# Mutating a nanobody against a DUF2249 domain-containing protein

The target was a DUF2249 domain-containing protein from Pseudomonadota.

Target sequence: MQRRLDLRGLPPPQPMECILAALATLPPGGRLFALTPMRPLPLLSMLEADGFRWRLRDLQGGGTALRIRHAQPAQA

Starting nanobody, numbered sequentially along the chain: QVQLQESGGGLVQAGGSLRLSCAASGSTPNVNKVGWYRQAPGKLRELVAAIRLFGSAQYADSVKGRFTISRDNAKNTVYLQMNSLKAEDTAVYYCNARSLSFFGTENYWGQGTQVTVSS

A model of the two together, with the target as the first chain:
Amino acid sequence: MQRRLDLRGLPPPQPMECILAALATLPPGGRLFALTPMRPLPLLSMLEADGFRWRLRDLQGGGTALRIRHAQPAQA
Amino acid sequence: QVQLQESGGGLVQAGGSLRLSCAASGSTPNVNKVGWYRQAPGKLRELVAAIRLFGSAQYADSVKGRFTISRDNAKNTVYLQMNSLKAEDTAVYYCNARSLSFFGTENYWGQGTQVTVSS
């Protein structure tokens, strides 16, 4: 249901690679939770354009918690 | 570090078809969008079509219904199928790949391929 990644120790470009790979396999209704070393602002813009929703929270001690899921489709 | 090679351009009569290919090589980290732009003499470069990593395609209004962008991930290649070509489609067509990082985006461009549509 929810996939969890801790990316705060990885050198660039690995955190972004991991997030994008996880999104490619994220099923409908699935959620991705990721701890990132910083706020991934360019990713957030891409997520909205590509039909994802996200929430982001800053962590005490540095880094961010990011939750991603598919945007719900319009009801048929 | 991304290298893009366009092919498939040429001379074609109006109403005809061409298929452009954009093959990517080298290190391709986090490419999230690949697209085709075109530039006619004396005009600004304009978006023709783009395809995003997670599925959606985007087209300029002037080519909707005539052009189709697609990708073959196994070959790292993006295609532009151009049907019902018109004289106004004459331009140099450029492939663009946009990669994503936490700090911004980077754009990589091919050298371009000429498409000429004769009446």

All structures and binding outcomes were computed from models rather than measured.

## N30M+F102M

In the starting binder, the first template, Asn30 of CDR1 touched target Met16, Glu17 and Leu20 and hydrogen-bonded to the Glu17 backbone. Phe102 of CDR3 lay against target Pro15, Met16, Ile19, Thr36, Pro37, Met38 and Pro40.

The predicted verdict on N30M+F102M was an impaired binder, and the template stayed. The mutant could not be placed reliably on the target, so no contacts explained the loss.

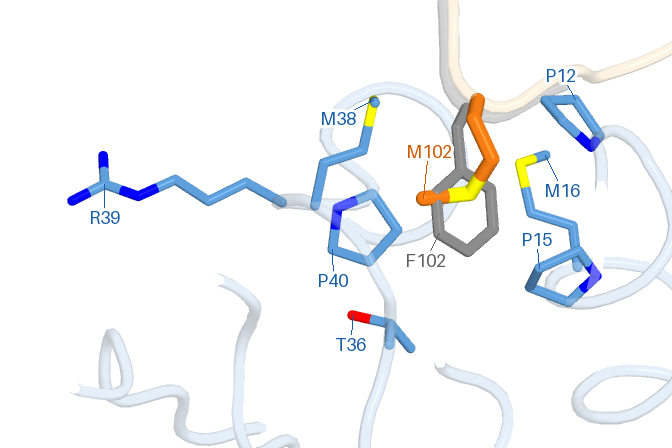
F102M near target Pro15, Met16, Met38 and Pro40, with the old side chain gray, the new one orange and target residues blue. Here and below, any dashes link polar atoms that lie close in one sampled model; the text counts only contacts that most of the models share.

## F103I+G104H

In CDR3, Phe103 rested on target Met38, while Gly104 grazed target Pro42. With F103I+G104H, the binder's modelled hold became tighter, and this mutant became the template. Both new side chains only brushed Pro42, leaving the gain without an evident cause.

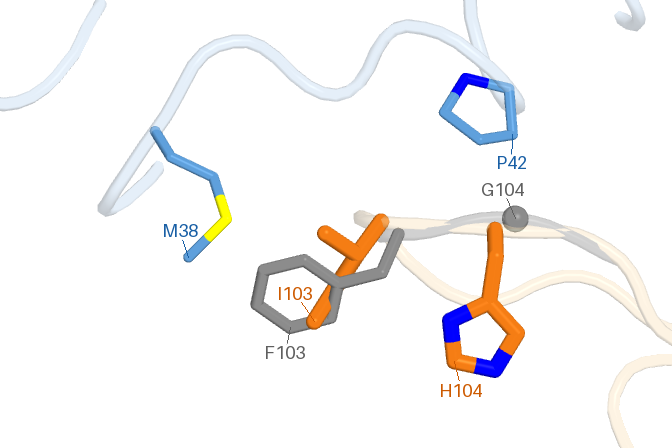
F103I+G104H beside target Met38 and Pro42.

## L53M+T105D

Leu53 of CDR2 leaned on target Leu20, and Thr105 of CDR3 skimmed target Pro42. In predicted binding, L53M+T105D was impaired, and it was dropped. No dependable pose emerged. A carboxylate near nonpolar Pro42 may have been costly, but its effect could not be separated from the methionine's.

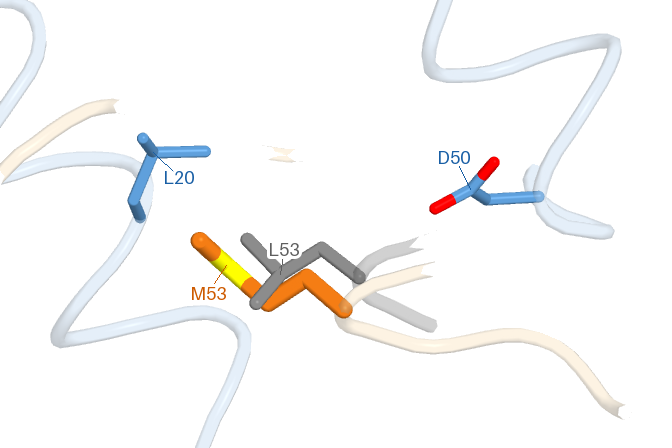
L53M with target Leu20 and Asp50.

## R52M+H104F

Arg52 of CDR2 touched target Ala49 and formed a salt bridge with target Asp50, while binder His104 scarcely reached target Pro42. Calculations indicated that R52M+H104F strongly disfavored complex formation, so the template was kept. The mutant's placement was uncertain, but methionine cannot form a salt bridge, a plausible source of the loss.

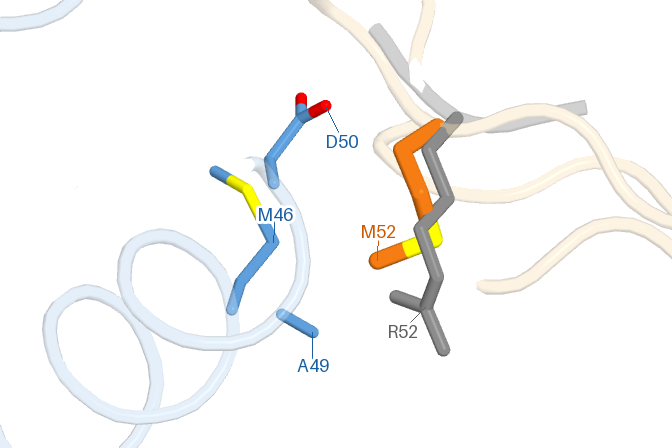
R52M with target Met46, Ala49 and Asp50.

## P29N+N32Y

In CDR1, Pro29 had no consistent partner, and Asn32 touched target Met46. Given P29N+N32Y, the mutant was expected to surpass the template in binding, and it took over that role.

Asn29 reached target Glu17 and Tyr32 retained Met46, although binder Asn30 drew back from target Met16, Glu17 and Leu20. Aromatic rings pair well with methionine, so either that pairing or the new Glu17 contact may have helped.

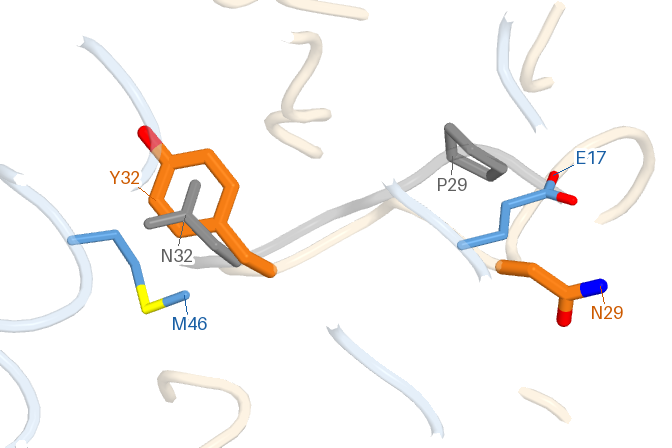
P29N+N32Y beside target Glu17 and Met46.

## F102M

Binder Phe102, now mutated alone, still occupied the site formed by target Pro15, Met16, Ile19, Thr36, Pro37, Met38 and Pro40. The computed verdict on F102M was an improved binder, and the mutation was carried forward.

Met102 kept all these partners except Ile19, while binder Phe54 lost its packing against target Asp50. A flexible, nonpolar chain probably fitted the proline-rich site better than a rigid ring. The first mutant's loss therefore pointed to N30M or to the different background.

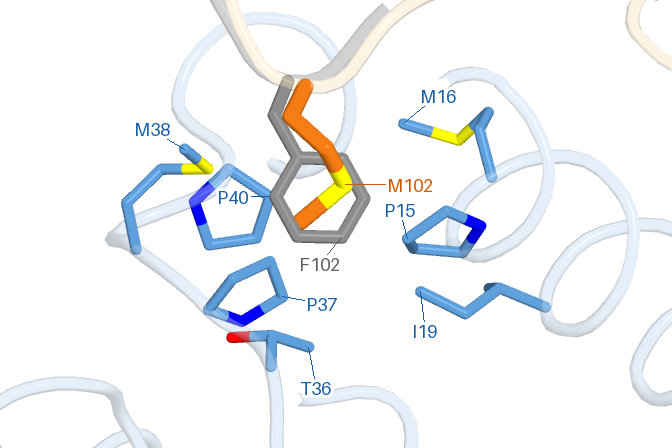
F102M among target Pro15, Met16, Ile19, Thr36, Pro37, Met38 and Pro40.

## S101P+M102A

Binder Ser101 lightly touched target Met16 and Pro42, and neighboring Met102 filled the proline-rich site. S101P+M102A made the predicted hold much looser and was discarded. The models gave no trustworthy pose. Alanine probably left the site underfilled, and proline may also have distorted CDR3.

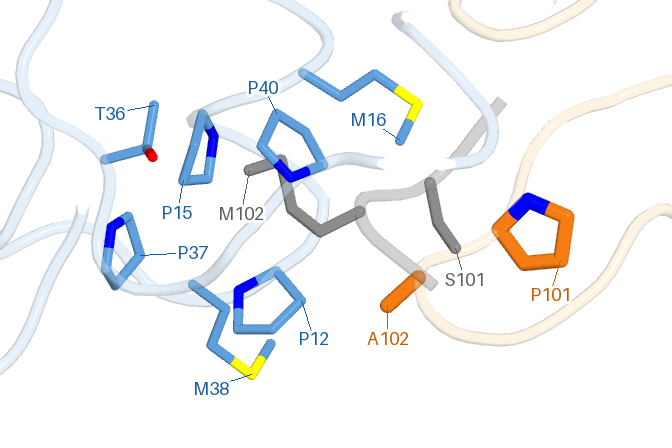
S101P+M102A near target Pro15, Met16, Met38 and Pro40.

## Y32K+T105V

Binder Tyr32 lay on target Met46, and binder Thr105 grazed target Pro42. The modelled binding of Y32K+T105V was greatly impaired, and the template stood.

Lys32 left Met46 and only skimmed target Met16 and Leu20, while Val105 settled on Pro42 and Met46. The salt bridge to target Asp50 passed from binder Arg52 to Lys33. This suggested a shifted interface, perhaps because a charge at position 32 suited methionine poorly.

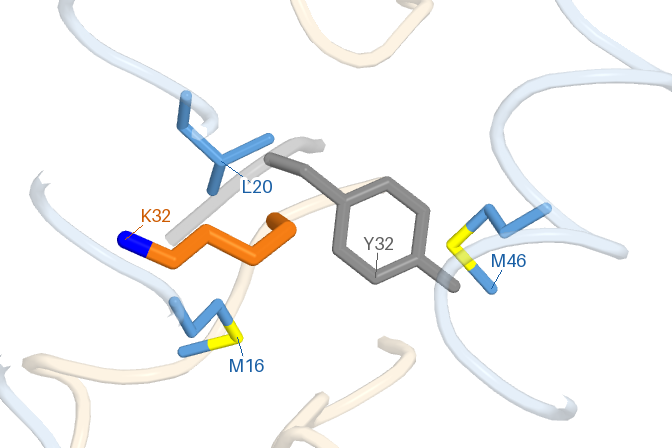
Y32K with target Met16, Leu20 and Met46.

## R52W+H104W

The template's Arg52 paired with target Asp50, and its His104 brushed target Pro42. Calculations indicated that R52W+H104W was roughly neutral toward complex formation, and it was not adopted.

Trp52 covered target Ala49 and Asp50, and binder Leu53 and Phe54 gained backbone hydrogen bonds to Asp50. These may have offset the lost salt bridge and some lost packing on target Leu20 and Met46. Trp104 remained peripheral.

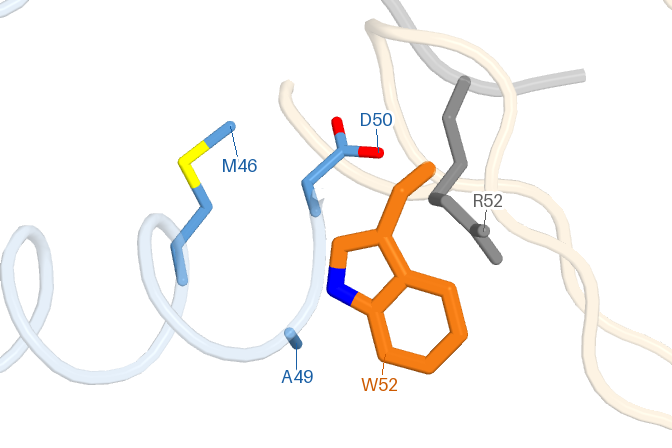
R52W with target Met46, Ala49 and Asp50.

## N30L+F54Y

Binder Asn30 now only grazed target Pro13, Met16, Glu17 and Leu20. Phe54 of CDR2 sat among target Leu20, Leu23, Ala24, Met46 and Phe52. Given N30L+F54Y, the mutant was expected to fall far short of the template in binding, and it was set aside.

Leu30 engaged the same neighbors more fully, and Tyr54 hydrogen-bonded to target Asp50 but left Leu20 and Ala24. Binder Met102 also lost target Pro15, Met16 and Thr36. The new contacts apparently did not repay the disturbance at both nonpolar sites.

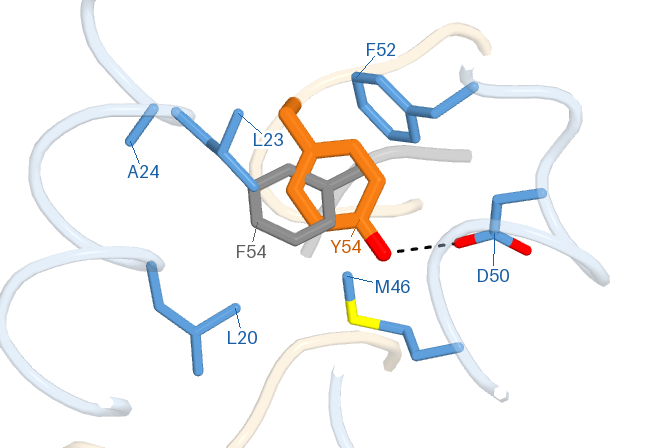
F54Y among target Leu20, Leu23, Ala24, Met46, Asp50 and Phe52.

## F54H+M102L

Binder Phe54 occupied the patch around target Leu20 and Phe52, while binder Met102 spanned the site from target Pro15 to Pro40. The predicted verdict on F54H+M102L was an impaired binder, leaving the template in place.

His54 touched only target Phe52 and His70, and Leu102 lost target Met16, Thr36 and Pro40. The smaller, polar ring and the branched chain each seemed to cover less nonpolar surface.

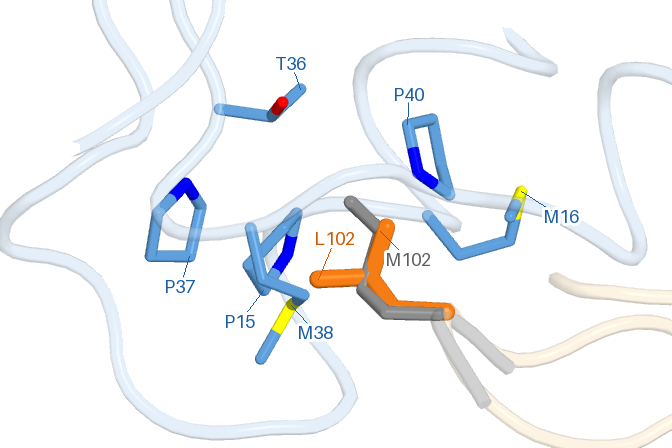
M102L among target Pro15, Met16, Thr36, Pro37, Met38 and Pro40.

## L100W

Leu100 of CDR3 nestled among target Met16, Pro42, Leu43 and Met46. With L100W, the computed hold was much looser, and leucine was retained. No reliable pose was found, but the bulky indole was probably too large for this space between helices.

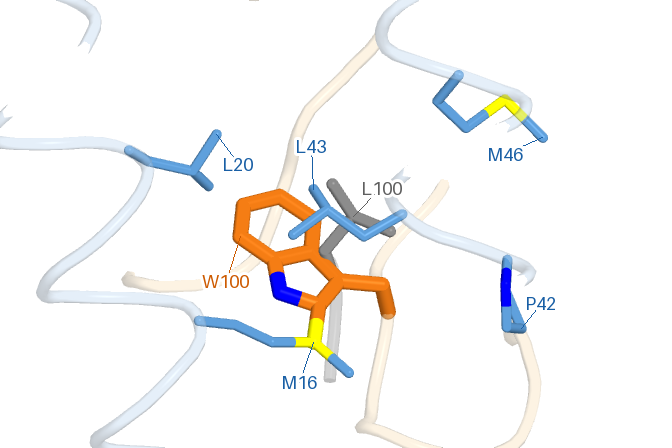
L100W with target Met16, Leu20, Pro42, Leu43 and Met46.

## L100F+T105V

Binder Leu100 filled that same space, with binder Thr105 at its edge by target Pro42. In predicted binding, L100F+T105V was severely impaired, and neither mutation was kept.

Phe100 held target Met16, Leu43 and Met46 but lost Pro42, which Val105 now contacted. Together with L100W, this suggested a site ill suited to aromatic bulk, although valine may have shared the blame.

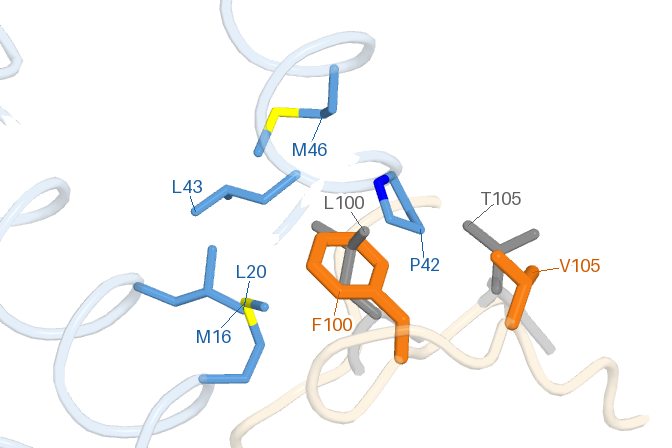
L100F+T105V with target Met16, Leu20, Pro42, Leu43 and Met46.

## R52V+T105I

Binder Arg52 supplied the salt bridge to target Asp50, and binder Thr105 hardly met target Pro42. Calculations indicated that R52V+T105I strongly disfavored the complex, so the template remained.

Ile105 rested on Pro42, but Val52 only grazed Asp50. Unlike tryptophan, valine seemed too short to offer packing in exchange for the ion pair.

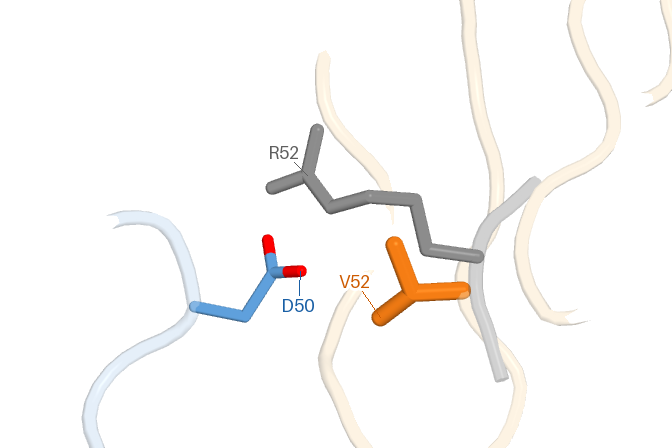
R52V beside target Asp50.

## S101M+H104F

Binder Ser101 and His104 both skimmed target Pro42, and Ser101 also brushed target Met16. Given S101M+H104F, the mutant was expected to bind better than the template and replaced it.

Met101 reached target Pro13, as did binder Asn30, while Phe104 stayed marginal. Binder Arg52 gained packing against target Asp50 and binder Phe54 a backbone hydrogen bond to it, though binder Leu100 lost target Met46. Covering Pro13 plausibly helped, but neither mutation was tested alone.

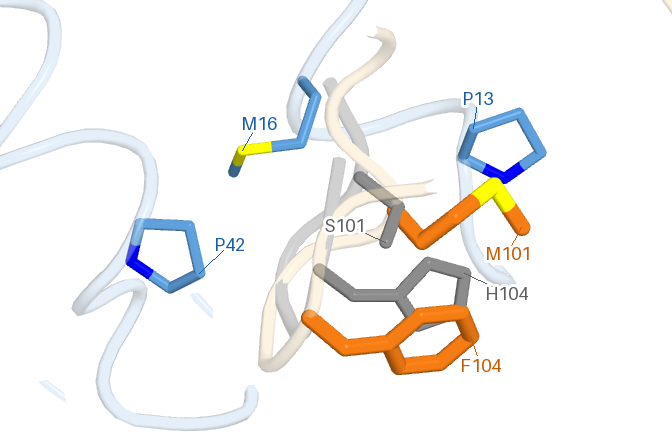
S101M+H104F with target Pro13, Met16 and Pro42.

## F54Y+T105V

Binder Phe54 now contacted target Leu20, Leu23, Ala24, Asp50 and Phe52, while binder Thr105 still grazed target Pro42. The computed verdict on F54Y+T105V was an impaired binder, and the pair was dropped.

Tyr54 added target Met46 and traded packing on Leu20 for a hydrogen bond to its backbone. Val105 made little contact. Burying a hydroxyl may have cost more than the bond returned, or losing threonine may have unsettled CDR3.

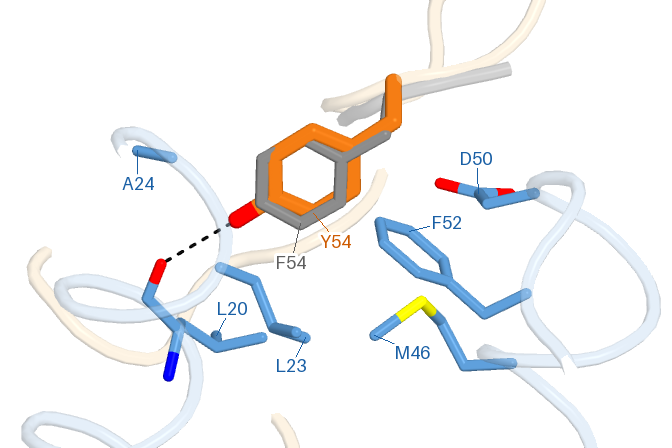
F54Y among target Leu20, Leu23, Ala24, Met46, Asp50 and Phe52.

## Y32F+L53R

The binder's Tyr32 and Leu53 rested on target Met46 and Leu20, respectively. With Y32F+L53R, the predicted hold was tighter, and both mutations were kept.

Phe32 and Arg53 retained those partners, so the contacts did not explain the gain. Arginine's aliphatic stem can pack against leucine, and its charge may have complemented target Asp50, though it formed no salt bridge.

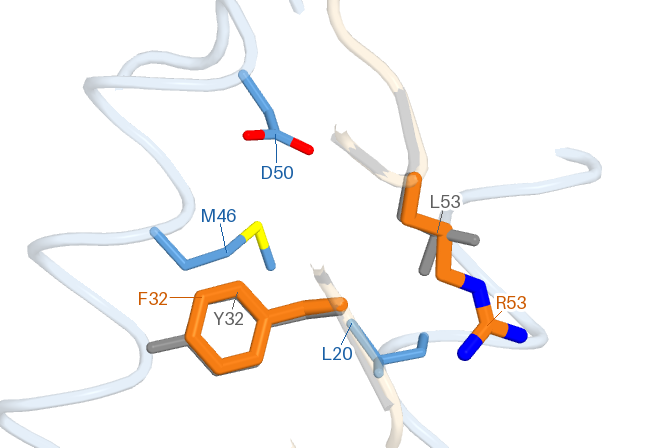
Y32F+L53R with target Leu20, Met46 and Asp50.

## P29N+N32F+L53R+S101M+F102M+F103I+G104F

This last template was the best design overall. It had a confidently modelled interface and was predicted to bind far better than the starting nanobody.

Final sequence: QVQLQESGGGLVQAGGSLRLSCAASGSTNNVFKVGWYRQAPGKLRELVAAIRRFGSAQYADSVKGRFTISRDNAKNTVYLQMNSLKAEDTAVYYCNARSLMMIFTENYWGQGTQVTVSS

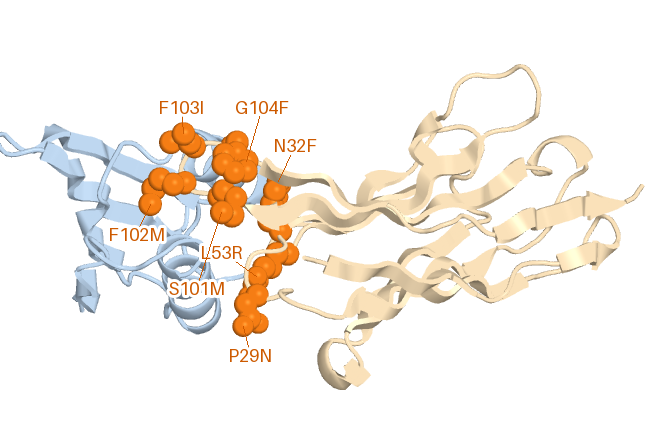
The final complex, with the target pale blue, the binder pale orange and side chains that differ from the start as orange spheres.

## What the target wanted from a binder

The predictions favored three nonpolar binder anchors: Phe54 against target Leu20, Leu23, Ala24 and Phe52; a compact Leu100 between the helices; and a flexible Met102 in the proline-rich site. Binder Arg52 added a salt bridge to target Asp50, and only the mutant with tryptophan there broke even without it. Around this core, the favored binder carried Asn29, an aromatic residue at 32, Arg53, Met101, Ile103 and Phe104, all introduced in pairs and so of uncertain individual value.

The predictions disfavored mutants with aromatic bulk at binder position 100, polar rings at 54, alanine or leucine at 102, or lysine at 32. Every mutant that replaced binder Asn30 or Thr105 also lost ground. Apart from L100W, these warnings came from paired mutations. Added contacts or hydrogen bonds alone did not ensure better predicted binding, and the fit of the anchors appeared to matter more.